Side-chain substitutions in a nanobody against a bacterial acyltransferase

The target was UDP-3-O-[3-hydroxymyristoyl] glucosamine N-acyltransferase from Enterobacterales, represented by this segment: MPSIRLADLAQQLDAELHGDGDIVITGVASMQSAQTGHITFMVNPKYREHLGLCQASAVVMTQDDLPFAKSAALVVKNPT

The starting binder was a nanobody of 121 residues: QVQLVESGGGLVQAGGSLRLSCAASGFTFSDSLMRWYRQAPGKEREWVAAITPGDGKTYYADSVKGRFTISRDNAKNTVYLQMNSLKPEDTAVYYCNVIAKISPRVSAFYWGQGTQVTVSA

The site comprised two stretches of the target, a strand with flanking loops from Asp14 to Gly19, and the helical residues Leu66, Pro67 and Phe68 with the loop that followed them. The binder's third complementarity-determining region (CDR3) ran along the strand, while CDR1, CDR2 and part of the framework gathered around the helical patch. Residues are numbered sequentially along each chain, not by an antibody convention.

Every structure and effect reported here was computed rather than measured. Each mutant was made from, and compared with, the best design up to that point, called the template.

The Ala50Val mutant was expected to bind the target less tightly than the template. In CDR2, both alanine and valine rested against target Pro67, but the mutant lost the hydrogen bond from binder Trp47 to that proline's backbone. The branched side chain may have taken up enough extra room to disturb its neighbour.

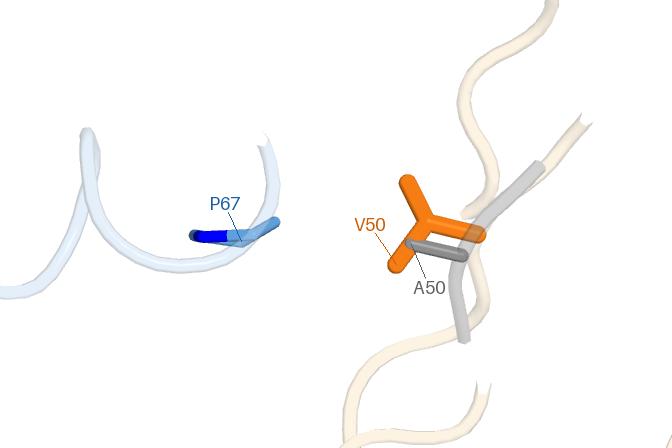
Ala50Val beside target Pro67, with the old side chain in gray, the new one in orange and the target in blue. Here and below, any dashes link polar atoms that lie close in one sampled model; the text follows the consensus of the predictions, so the two can differ.

Carrying Arg35Lys, the binder was predicted to attach far less firmly. Arg35 in CDR1 had lain against target Pro67 and hydrogen-bonded to the backbone of Pro67 and Ala69; with lysine, the binder could not be placed reliably. Since the positive charge was retained, the likely requirement was arginine's broad guanidinium group, which can reach neighbouring backbone carbonyls at once.

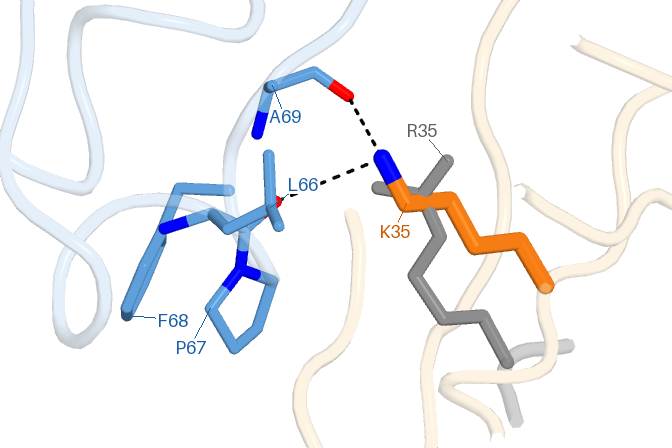
Arg35Lys with target Leu66, Pro67, Phe68 and Ala69.

In simulations of the complex, the Phe109Val mutant was predicted to bind much less favorably than the template. The CDR3 phenylalanine had touched target His18, Gly19 and Ser71. No dependable arrangement emerged for the mutant, so the cause was uncertain, although a short, branched, nonpolar side chain may have suited this position poorly.

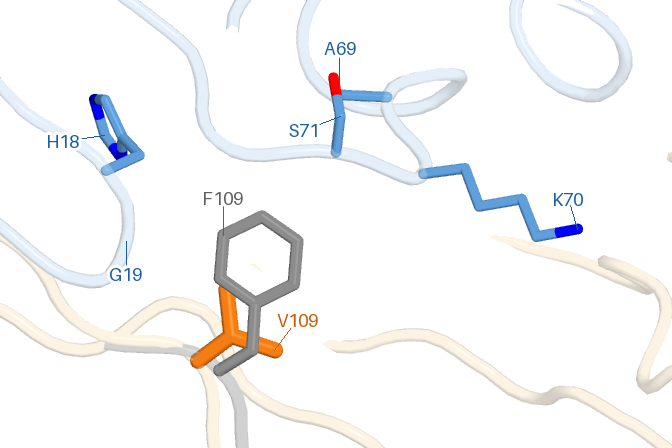
Phe109Val with target His18, Gly19 and Ala69 to Ser71.

The Met34Leu mutant was predicted to bind more tightly, and it became the template. Neither side chain at this CDR1 position made a persistent contact with the target, so contacts did not explain the gain. The position usually faces a nanobody's core, and leucine may have helped to seat the adjacent binder residues Leu33 and Arg35.

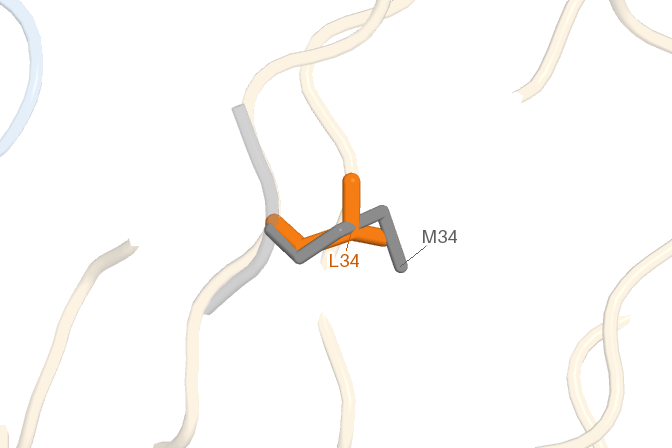
Met34Leu, with no target residue near enough to be drawn.

With Leu33Glu, the binder was expected to hold the target far less firmly. Leu33 in CDR1 had nestled against target Leu66 and Pro67, and the mutant gave no convincing complex. Pressing a carboxylate onto these nonpolar residues would probably strip it of water without offering a partner in return.

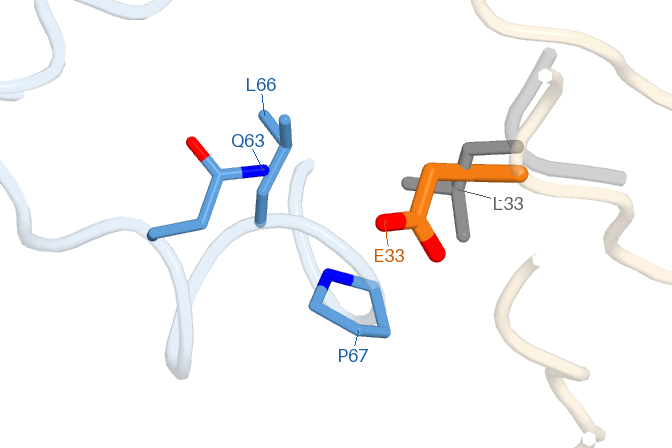
Leu33Glu with target Gln63, Leu66 and Pro67.

When modelled, the Leu33Ile mutant bound about as favorably as the template and was not retained. Isoleucine preserved the hydrophobic contact with target Leu66 and Pro67. Elsewhere, a backbone hydrogen bond formed from binder Arg45 to target Lys70, while binder Ile99 lost touch with target His18, changes that may have offset each other.

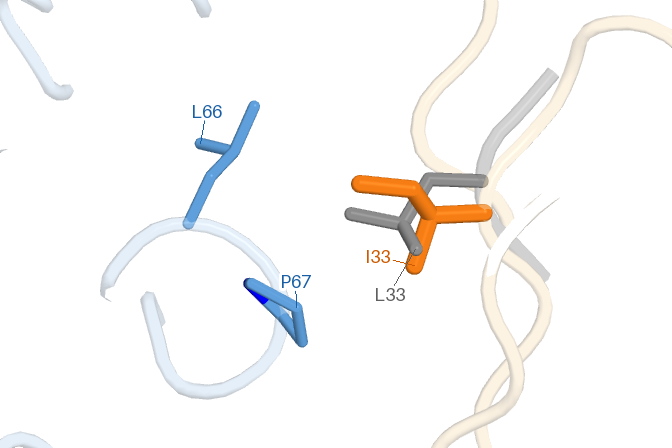
Leu33Ile with target Leu66 and Pro67.

The Tyr59Met mutant was expected to bind about as well as the template, which kept its tyrosine. Both CDR2 side chains covered target Pro67 and Phe68, suggesting that a long, flexible hydrophobic group could stand in for the ring. Contacts from binder Trp47 to target Glu49 and from binder Ala50 to target Pro67 disappeared at no evident net cost.

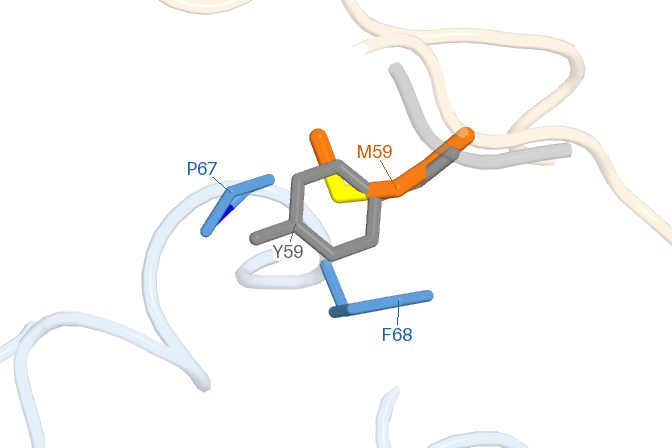
Tyr59Met with target Pro67 and Phe68.

Carrying Arg105Tyr, the binder was predicted to attach much less firmly. Arg105 in CDR3 had formed a salt bridge with target Asp14 and hydrogen bonds to the backbone of Asp14 and Ala15. Tyrosine kept only the main-chain hydrogen bond to target Leu17. That link was evidently not enough, and a neutral ring seemed a poor replacement for a positive group beside this acidic loop.

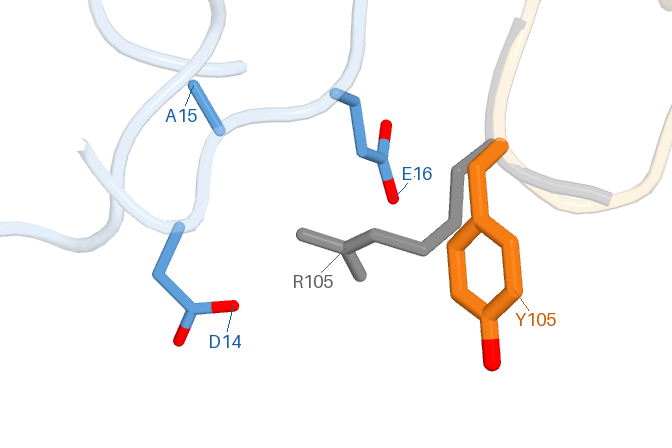
Arg105Tyr with target Asp14, Ala15 and Glu16.

In simulations, the Ser107Arg mutant was predicted to bind far less favorably than the template. Ser107 in CDR3 had paired its backbone with those of target Leu17 and Gly19, while both touching and hydrogen-bonding to target His18. The mutant had no well-defined placement, perhaps because such closely paired chains left little space for arginine.

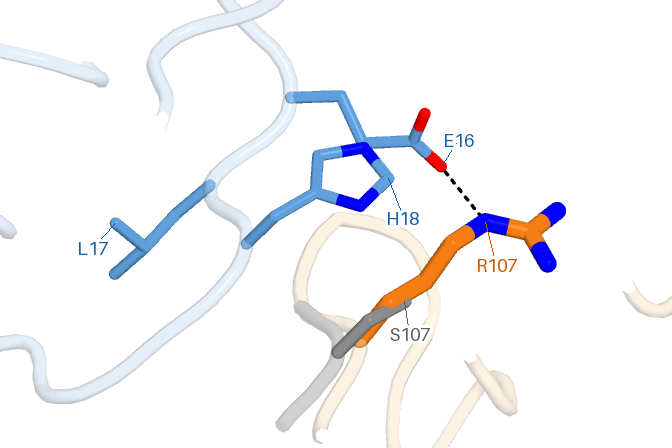
Ser107Arg with target Glu16, Leu17 and His18.

The Arg35Thr mutant was expected to bind far less tightly than the template, and its position on the target was unresolved. Threonine was presumably too short to reproduce arginine's hydrogen bonds to the backbone of target Pro67 and Ala69. Together with the lysine result, this suggested that neither charge nor polarity alone was sufficient.

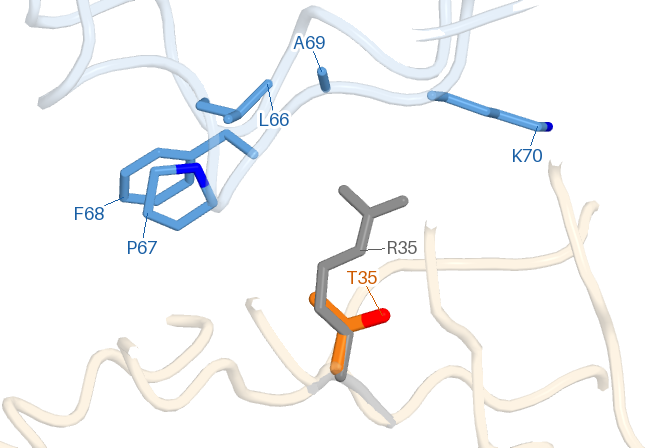
Arg35Thr, superimposed on the template's pose, with target Leu66 to Lys70.

With Ser107Thr, the binder's predicted attachment was much less firm, and no trustworthy complex was obtained. Threonine retained the hydroxyl of serine but added a methyl group close to the main chain. Even this small addition may have crowded target His18 or upset the backbone pairing with target Leu17 and Gly19, consistent with the tight space inferred from arginine.

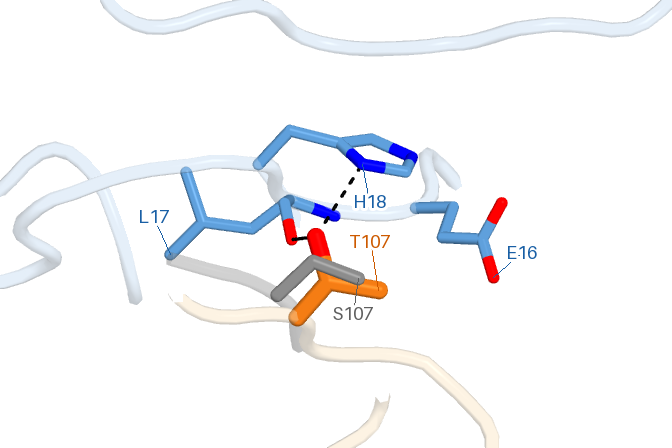
Ser107Thr with target Glu16, Leu17 and His18.

In the modelled complex, the Phe109Glu mutant was predicted to bind more favorably, and it became the template, with Leu34 retained. Phenylalanine had by this stage contacted target His18, Gly19, Ala69 and Lys70, whereas glutamate only grazed His18. Binder Tyr37 also lost its hydrogen bond to the backbone of target Ala69, and binder Ser107 its packing against target His18. However, a salt bridge appeared between binder Lys101 and target Glu16. The benefit may therefore have been indirect, through a shift in CDR3. Loss of the ring alone could thus hardly account for the earlier valine result.

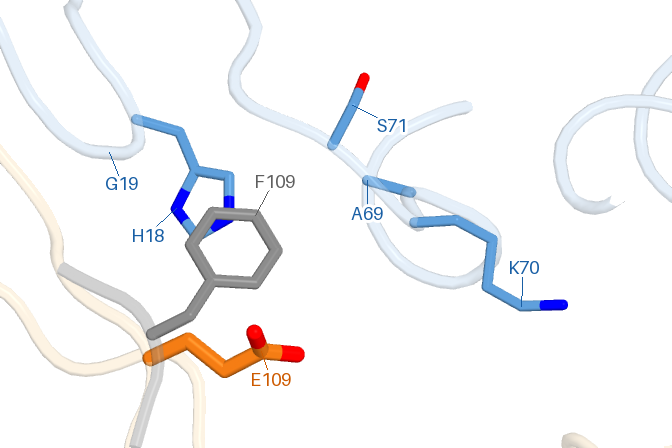
Phe109Glu with target His18, Gly19 and Ala69 to Ser71.

The Tyr59Asn mutant was predicted to bind far less tightly than the template. Asparagine still touched target Phe68 but no longer reached Pro67, and binder Trp47 lost its hydrogen bond to the proline's backbone. Unlike methionine, this short polar side chain seemed unable to cover the whole hydrophobic patch.

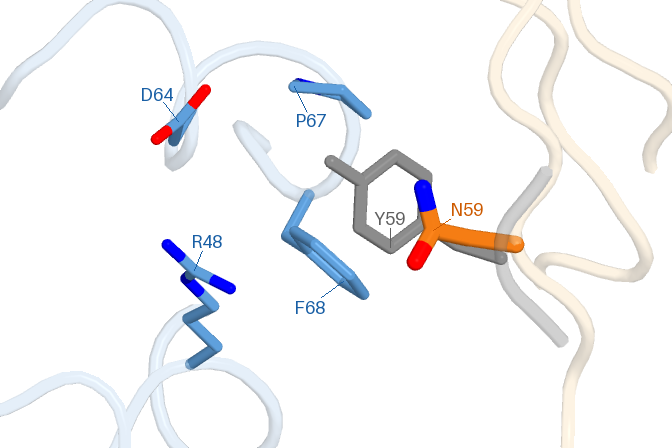
Tyr59Asn with target Arg48, Asp64, Pro67 and Phe68.

Carrying Tyr59Val, the binder was expected to attach far less firmly. Where tyrosine had spanned target Pro67 and Phe68, valine yielded no reliable binding geometry. Hydrophobicity alone was apparently inadequate, and the feature shared by tyrosine and methionine that valine lacked was probably reach.

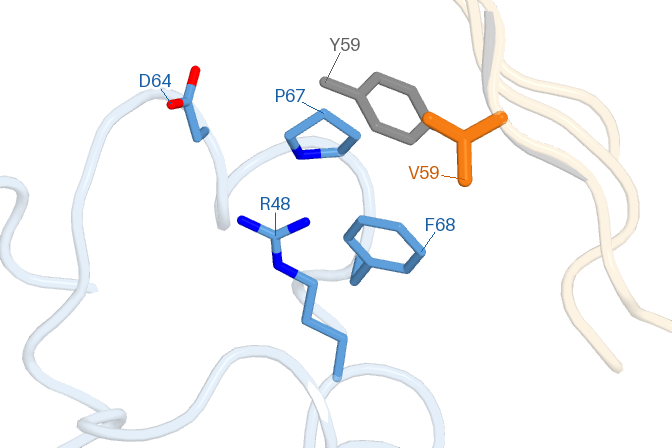
Tyr59Val, superimposed on the template's pose, with target Arg48, Asp64, Pro67 and Phe68.

Made from the template that now held Glu109, the Leu33Ile mutant was predicted to bind more favorably, and the substitution was carried forward. Isoleucine met target Leu66 and Pro67 as leucine had, and binder Ala50 lost its contact with Pro67, so the contacts offered no clear reason for the gain. Because the same substitution had been neutral with Phe109, its effect appeared to depend on the rest of the binder.

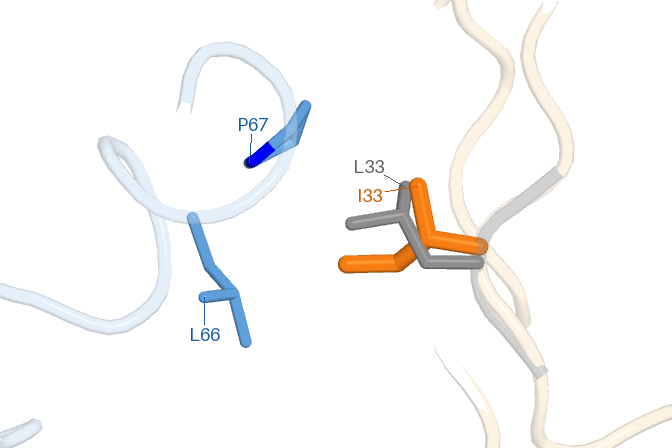
Leu33Ile with target Leu66 and Pro67.

The Thr52Val mutant was expected to bind about as well as the template and was not adopted. The CDR2 threonine had only brushed target Pro67, whereas the similarly shaped but nonpolar valine settled against it. Closer packing at this point seemed to add little.

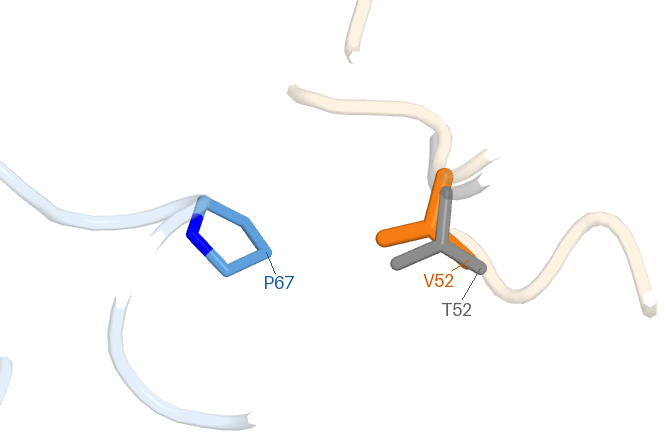
Thr52Val with target Pro67.

The best design overall was Met34Leu/Phe109Glu/Leu33Ile, whose interface was modelled with confidence and whose predicted binding was far better than that of the starting nanobody. Its sequence was: QVQLVESGGGLVQAGGSLRLSCAASGFTFSDSILRWYRQAPGKEREWVAAITPGDGKTYYADSVKGRFTISRDNAKNTVYLQMNSLKPEDTAVYYCNVIAKISPRVSAEYWGQGTQVTVSA

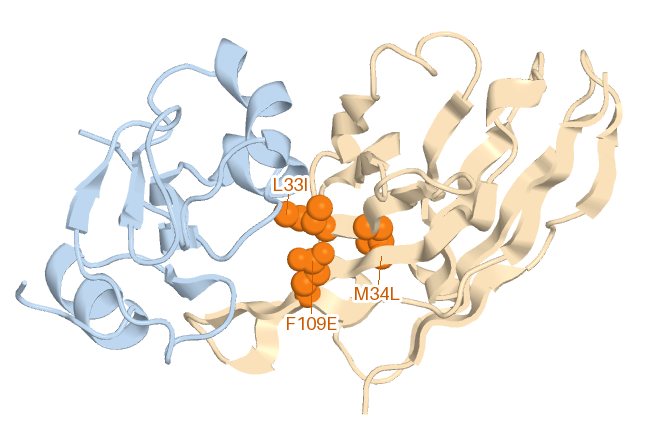
The whole final complex, with the target in pale blue, the binder in pale orange and the side chains changed from the start as orange spheres.

Taken together, the predictions favored a binder that engaged both stretches of the site. At target Leu66, Pro67 and Phe68, they favored an aliphatic residue at binder position 33 and a long side chain with ample nonpolar surface, tyrosine or methionine, at 59. Binder Arg35 and Trp47 supplied hydrogen bonds to the target backbone there, although Trp47 was never varied. Along the target strand, they favored backbone pairing by CDR3, with a small serine at binder position 107 beside target His18 and an arginine at 105 to meet target Asp14. Binder Leu34 and Glu109 helped despite little or no direct contact, the latter accompanied by a salt bridge from binder Lys101 to target Glu16.

The binder changes that the predictions disfavored were the tested replacements of Arg35 and Arg105, a negative charge at 33, short side chains at 59, added bulk at 50 or 107, and valine at 109. Even the conservative exchanges of arginine for lysine at 35 and serine for threonine at 107 carried a large predicted cost.